# A nanobody against the helical surface of YbaB

The site on YbaB, a DNA-binding protein from *Schaalia hyovaginalis*, posed a problem of mixed chemistry. Its largely helical surface placed leucine and valine beside glutamine and aspartate, so a binder had to cover nonpolar atoms without leaving polar groups unpaired. All structures and binding effects reported here were computed, and none was measured.

Target: MGDVEEAYARLEAVRARAERQLREAQDRKDQFAQVSRDAQSHSATVRSPRGEVEVTAQATGRILNLTFSSNALALGSEKLAALVTETIARAQHDAATQGITLMSSVLPGDSPFYRSLSVQIEDTFPAPPARPTRGCIIGGSQ

Starting nanobody: QVQLQESGGGLVQAGGSLRLSCAASGSITSNNYMGWYRQAPGKQREFVAISLSRGALYAGSVKGRFTISRDNAKNTVYLQMNSLEPEDTAVYYCNVIQLSDHYWGQGTQVTVSA

Predicted structure:
Amino acid sequence: MGDVEEAYARLEAVRARAERQLREAQDRKDQFAQVSRDAQSHSATVRSPRGEVEVTAQATGRILNLTFSSNALALGSEKLAALVTETIARAQHDAATQGITLMSSVLPGDSPFYRSLSVQIEDTFPAPPARPTRGCIIGGSQ
Amino acid sequence: QVQLQESGGGLVQAGGSLRLSCAASGSITSNNYMGWYRQAPGKQREFVAISLSRGALYAGSVKGRFTISRDNAKNTVYLQMNSLEPEDTAVYYCNVIQLSDHYWGQGTQVTVSA
């Protein structure tokens, strides 16, 4: 009598623990999927220093919008192309950076995973060289 | 910079409810995340909830009891806290994630008495 009841109790404890572990794993999977999807669809909008070009990009690299001011049209084709390319790169970098910052802030983190993801983002969407802002000097070289 | 102002904290009996608010001002972009963290005495600050572009994410300890919502026009995030327990006693901090930066409010005390 007591031995049979103890055996059933042990089996139920094993089953309950396995069910709890499965629910916890499913919850982590669902949270990761939710945050990853939101991070990938998140956009960043960047403007060139004088507002000539504005780009909206997603963390995936997708360009959602590109606009020009009248000042942009006065730059000539080579300068405008360079400025657009630079502004796109900055928008893509900012969107990806926000995405990984979100994920690392709200999910239980595996440091090697986020380090690897950061490396992949810098390889895919490197930040363009910093531009001078009004009244600022970049580093001590000419 | 971003300034955050929390309100709505206080003392409440176990089983009660509180609603926290946090208004953001300053250099707010159109693409940020707003959320809530908390810190109990002697413990590390822990994640509570964050408003996503679609839906929200909650810490397991508060899921089903807390609800985050956001008013984008007012740059304001809310935390409705129901079925409060003594273990929810903490300073609650509003957080804004904007690019790689975190901005924090001053915190509002929530005390849940047994």
């Amino acid at each position: 009598m007591g031995d049979v009841e103890e055996a059933y109790a042990r089996l139920e404890a094993v089953r309950a623990r396995a069910e709890r572990q499965l629910r916890e794993a499913q919850d982590r999977k669902d949270q990761f999927a939710q945050v990853s999807r939101d991070a990938q669809s998140h956009s960043a909008t960047v403007r060139s220093p004088r507002g000539e070009v504005e780009v909206t990009a997603q963390a995936t690299g997708r360009i959602l919008n590109l606009t020009f001011s009248s000042n942009a049209l006065a730059l000539g084709s080579e300068k405008l192309a360079a400025l657009v390319t630079e502004t796109i790169a900055r928008a893509q970098h900012d969107a990806a950076t926000q995405g990984i910052t979100l994920m690392s802030s709200v999910l239980p983190g595996d440091s090697p995973f986020y380090r690897s993801l950061s490396v992949q983002i810098e390889d895919t969407f490197p930040a363009p060289p910093a531009r001078p802002t009004r009244g600022c000097i970049i580093g001590g070289s000419q | 910079q971003v300034q955050l102002q929390e309100s709505g904290g206080g003392l409440v009996q176990a089983g009660g409810s509180l609603r926290l608010s946090c208004a953001a001002s300053g250099s707010i972009t159109s693409n940020n995340y707003m959320g809530w963290y908390r810190q109990a005495p002697g413990k590390q600050r822990e994640f509570v909830a964050i408003s996503l572009s679609r839906g929200a994410l909650y810490a397991g300890s508060v899921k089903g009891r807390f609800t985050i919502s956001r008013d984008n026009a007012k740059n304001t995030v809310y935390l409705q806290m129901n079925s409060l327990e003594p273990e929810d006693t903490a300073v609650y901090y509003c957080n804004v994630i904007q690019l790689s930066d975190h901005y924090w409010g001053q915190g509002t005390q929530v005390t849940v008495s047994a």

Numbering ran sequentially along each chain, not by an antibody scheme. Each variant was compared with the baseline, the best design up to that point. Mutations always refer to the binder.

## The central patch and surrounding loops

The variant with Ser53 to Tyr, Leu57 to Lys and Ile97 to Val was predicted to underperform the baseline by far. It yielded no reliable pose. Ser53 had hydrogen-bonded to target Asp38, Leu57 had covered target Val35 and Val106, and Ile97 had touched target Leu102, but which change mattered was unresolved.

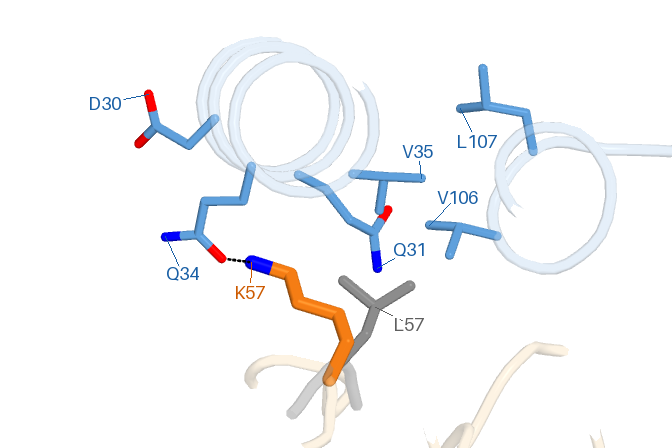
Leu57 to Lys near target Gln31, Val35 and Val106, with the old side chain gray, the new one orange and target residues blue. Only one of the repeated predictions is pictured each time, with dashes for its possible hydrogen bonds; only those that persist from model to model count as bonds in the text.

Modeling suggested that, with Tyr33 to His and Leu52 to Thr, the binder lost much affinity. Again, no placement was trustworthy. Both original residues had rested against target Asp38 and Leu102, and smaller, more polar replacements may have covered this patch poorly.

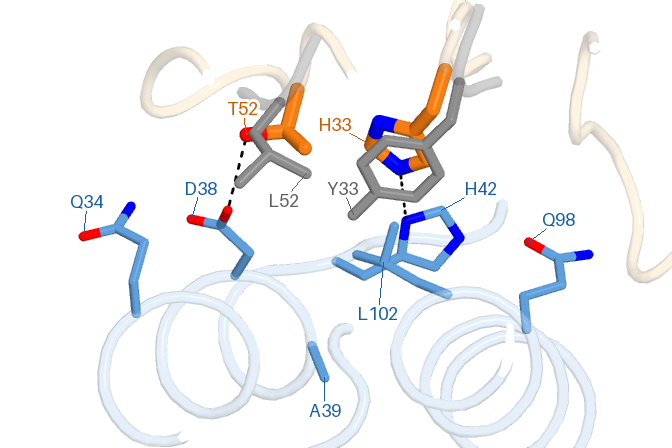
Tyr33 to His and Leu52 to Thr near target Asp38, His42 and Leu102.

Introducing Leu52 to Val and Arg54 to Thr gave a large predicted loss of binding. The shorter Val52 retained target Asp38 and Leu102 but no longer reached Gln34. Thr54 removed a positive charge near target Arg37, yet only grazed Asp38.

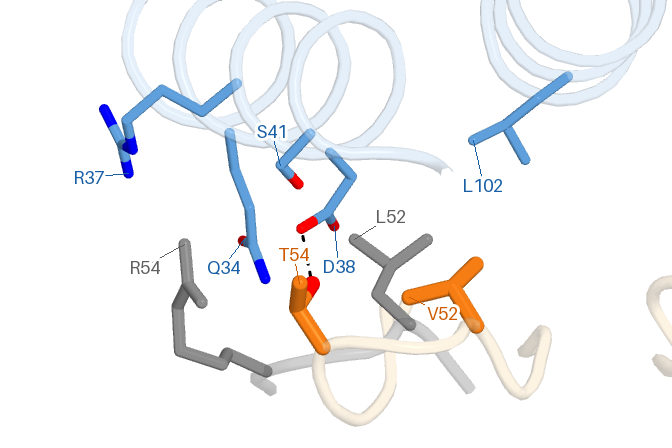
Leu52 to Val and Arg54 to Thr near target Gln34, Arg37 and Asp38.

Relative to the baseline, the binder carrying Tyr33 to Leu and Ile97 to Leu showed a steep drop in computed affinity. Lacking a hydroxyl, Leu33 could not reproduce tyrosine's hydrogen bonds to target Asp38 and His42. Both positions also lost contact with target Leu102.

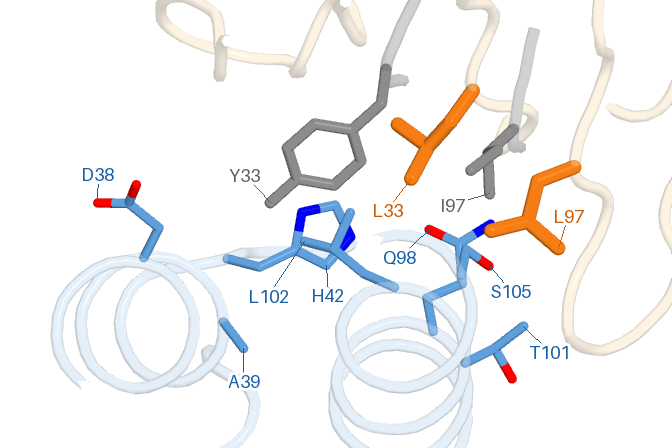
Tyr33 to Leu and Ile97 to Leu near target Asp38, His42 and Leu102.

## The CDR2 and CDR3 flanks

For predicted binding, Gly55 to Ser with Leu57 to Phe was strongly detrimental. The complex could not be modeled with confidence. Gly55 had made no steady contact, so serine may have constrained the loop; alternatively, phenylalanine may have crowded target Gln31, Val35 and Val106.

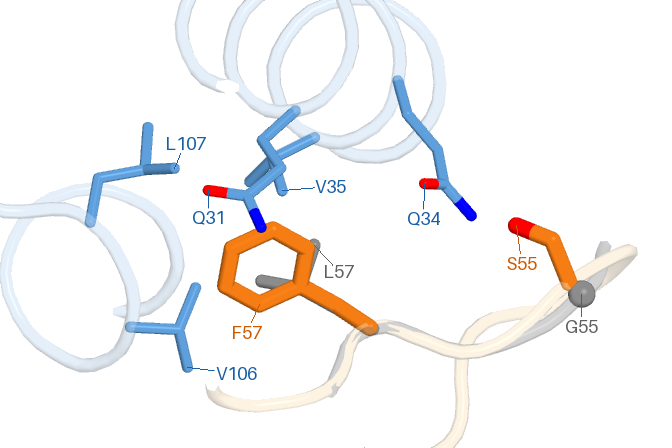
Leu57 to Phe and Gly55 to Ser, laid onto the earlier design's pose near target Gln31, Val35 and Val106.

Tyr33 to Leu with Leu99 to Thr performed far below the baseline in the model. Thr99 kept its contacts with target Asp94 and Gln98 and added a backbone hydrogen bond to Thr101. Leu33 retained only target Leu102, again suggesting that an aliphatic side chain could not replace tyrosine's polar contacts.

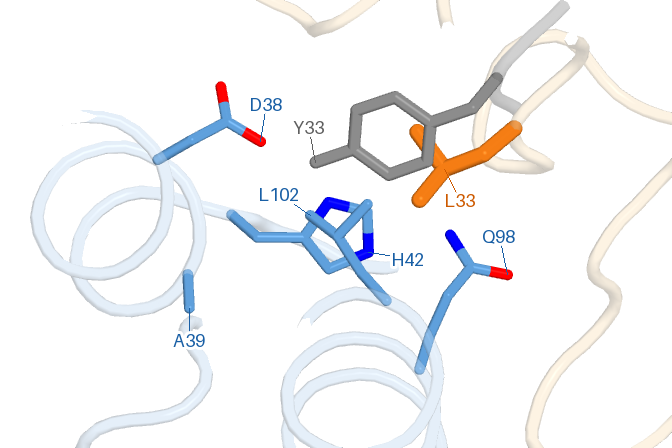
Tyr33 to Leu near target Asp38, His42 and Leu102.

Calculations indicated that, upon Ser53 to Lys, Leu57 to Thr and Leu99 to Gly, the binder gained affinity. Thr57 exchanged packing against target Val35 and Val106 for a hydrogen bond to Gln31, while binder Leu52 picked up Val35. Lys53 kept only the backbone bond to target Asp38, and Gly99 made little contact. No mutation could be credited alone, and all three entered the baseline.

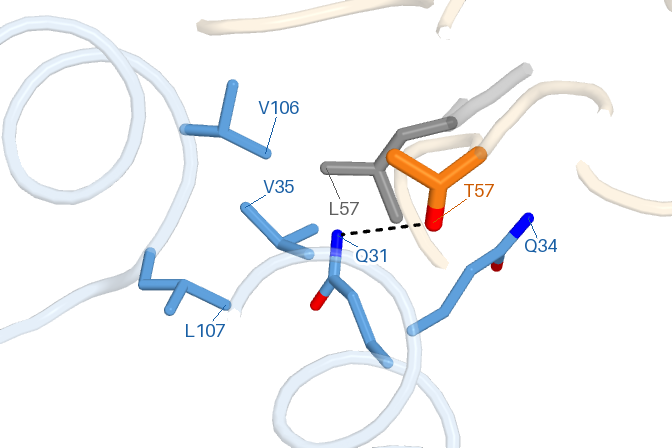
Leu57 to Thr near target Gln31, Val35 and Val106.

Adding Ile50 to Val, Arg54 to Lys and Gly55 to Asp produced a large modeled loss of binding. Val50 touched target Leu102 instead of Val106, and neither Lys54 nor Asp55 engaged the target steadily. Backbone bonds from positions 53 and 54 to target Asp38 disappeared, suggesting that CDR2 had lost its hold.

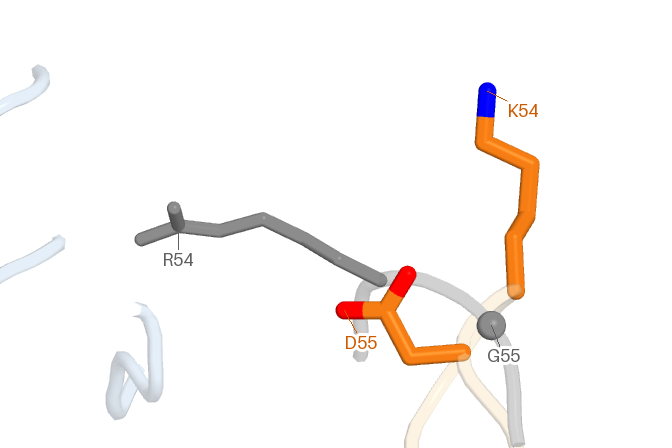
Arg54 to Lys and Gly55 to Asp, with the old binder laid onto the new pose and no target residue near enough to draw.

## The CDR1 rim and neighboring contacts

Against the baseline, the binder with Asn31 to Trp, Thr57 to Val and Ile97 to Leu showed lower predicted affinity. Each new residue added packing, but Trp31 bonded to target Ser43 without the original link to its backbone, and Val57 could not hydrogen-bond to target Gln31. Binder Arg54 also released target Asp38. The added packing apparently did not compensate.

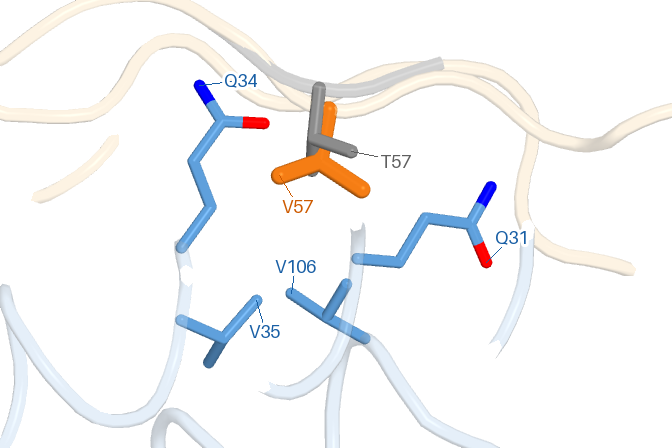
Thr57 to Val near target Gln31, Gln34 and Val106.

In the computed complex, Asn31 to Gln with Ile97 to Lys was highly unfavorable. The pose shifted, and the longer glutamine lost the bond to the backbone of target Ser43. Lys97 bonded to target Ser105, but binder His102 ceased to do so.

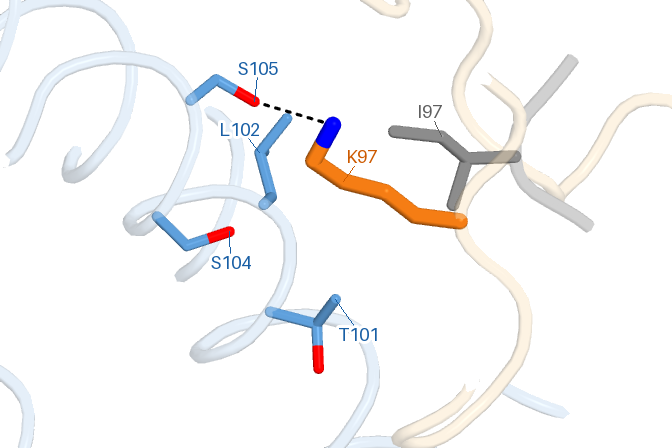
Ile97 to Lys near target Leu102 and Ser105.

The variant with Tyr58 to Leu and Ser100 to Asn was predicted to perform about like the baseline, which was retained. Asn100 formed hydrogen bonds with target Thr97, Gln98 and Thr101, which serine had only brushed, and the Leu58 backbone bonded to target Gln31. Losing the bond from binder His102 to target Ser105 may have offset these additions.

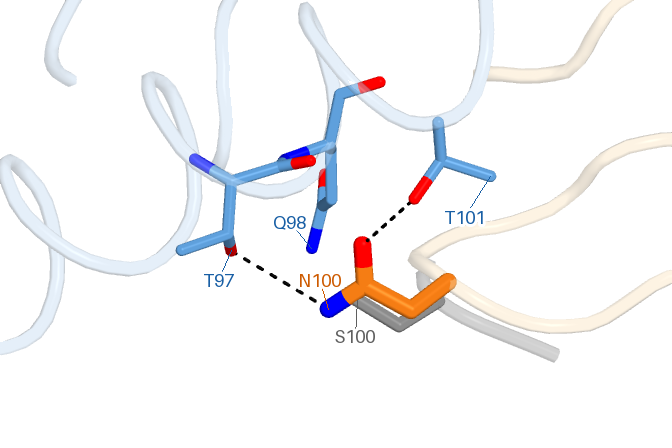
Ser100 to Asn near target Thr97, Gln98 and Thr101.

Modeling suggested that Tyr33 to His with Thr57 to Gly reduced affinity. His33 bonded to target Asp38 but gave up His42, while Gly57 had no side chain to bond with target Gln31. Backbone hydrogen bonds along CDR2 also rearranged.

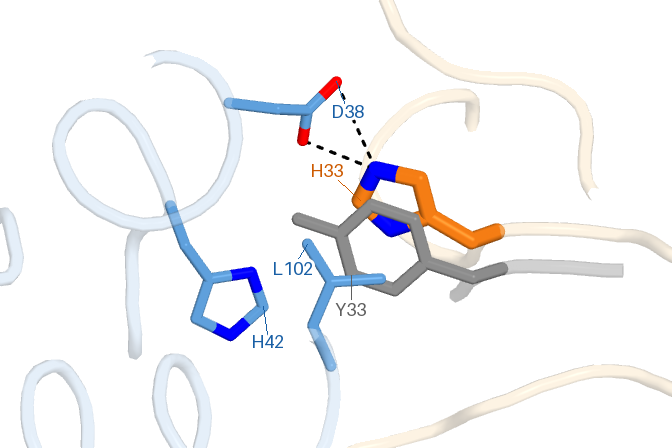
Tyr33 to His near target Asp38, His42 and Leu102.

With Asn31 to Phe and Arg54 to Lys, the expected result was a large loss of binding. Phe31 made no steady contact, abandoning the backbone of target Ser43. Lys54 kept the positive charge but lost the backbone bond to target Asp38.

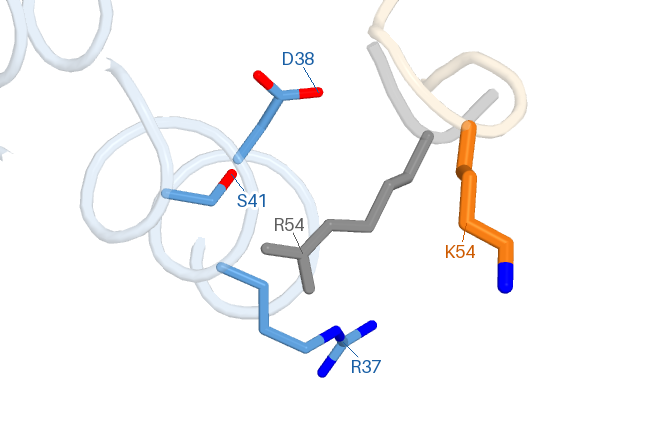
Arg54 to Lys near target Arg37, Asp38 and Ser41.

## CDR2 along the target helix

Compared with the baseline, the binder carrying Arg54 to Ser and Ala56 to Pro showed a gain in predicted affinity. Ser54 removed the like charge near target Arg37 and hydrogen-bonded to Gln34 and Asp38. Pro56 kept its backbone bond to target Gln34, and binder Gly55 gained one, perhaps because proline stiffened the loop. Since Thr54 had appeared in a much poorer variant, charge removal was probably not the whole explanation. Both mutations were carried forward.

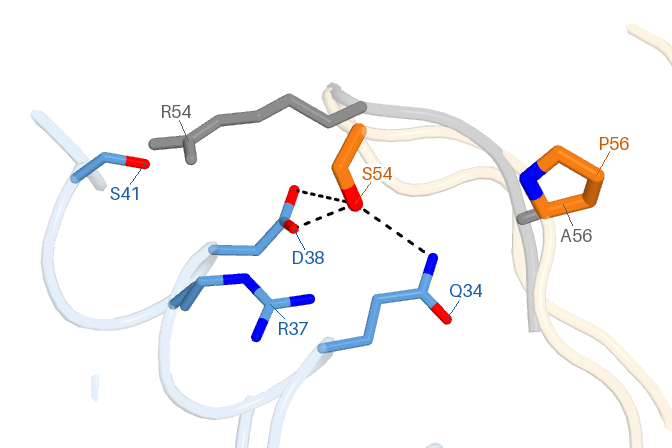
Arg54 to Ser and Ala56 to Pro near target Gln34, Arg37 and Asp38.

For modeled binding, Leu52 to Phe with Thr57 to His was strongly detrimental. Phe52 lost target Gln34 and Val35, which His57 contacted while giving up the hydrogen bond to Gln31. Binder Lys53 and Ser54 lost backbone bonds to target Asp38, suggesting that the rings displaced the loop.

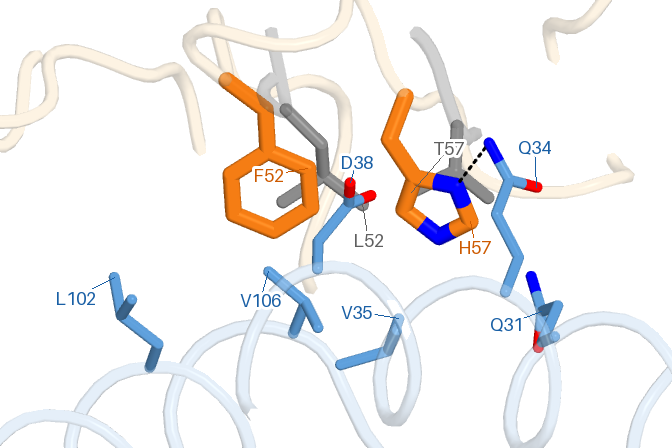
Leu52 to Phe and Thr57 to His near target Gln31, Gln34 and Asp38.

The variant with Pro56 to Thr and Ile97 to His underperformed the baseline in the prediction. Thr56 preserved the backbone bond to target Gln34, but binder Gly55 lost its own, consistent with proline having organized the loop. His97, like isoleucine, made only light contact, and binder His102 released target Ser105.

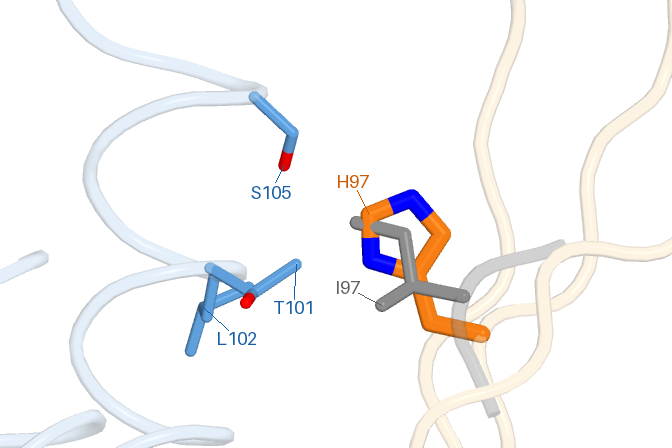
Ile97 to His near target Thr101, Leu102 and Ser105.

## What the target wanted from a binder

The best design carried Lys53, Ser54, Pro56, Thr57 and Gly99. It was predicted to bind far better than the starting nanobody, with a confidently modeled interface.

Final nanobody: QVQLQESGGGLVQAGGSLRLSCAASGSITSNNYMGWYRQAPGKQREFVAISLKSGPTYAGSVKGRFTISRDNAKNTVYLQMNSLEPEDTAVYYCNVIQGSDHYWGQGTQVTVSA

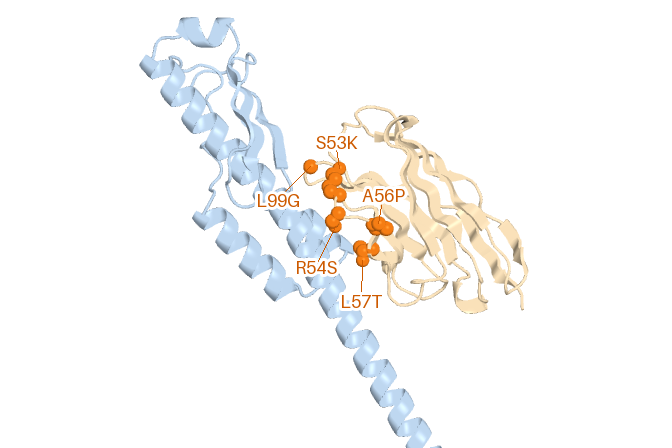
The final complex, with the target pale blue, the binder pale orange and side chains differing from the start as orange spheres.

The predictions favored a nonpolar center bordered by well-placed hydrogen bonds. Binder Leu52 and Tyr33 covered target Leu102, with the tyrosine also bonding to His42, while binder Phe47 and Ile50 covered target Val106. In CDR2, small hydroxyl side chains suited positions 54 and 57: serine for target Gln34 and Asp38, and threonine for target Gln31. Between them, Gly55 and Pro56 bonded to target Gln34 through their backbones. At the rim, binder Asn31 held target Ser43, binder Tyr37 and His102 held target Ser105, and binder Lys63 formed a salt bridge with target Asp27.

Because mutations were always combined, individual preferences remained inferences. The predictions argued against replacing binder Asn31, Tyr33, Leu52, Gly55 or even the lightly engaged Ile97, against lysine at position 54, and against bulky residues at position 57. They did not favor adding contacts at the expense of the CDR2 hydrogen bonds to the target helix.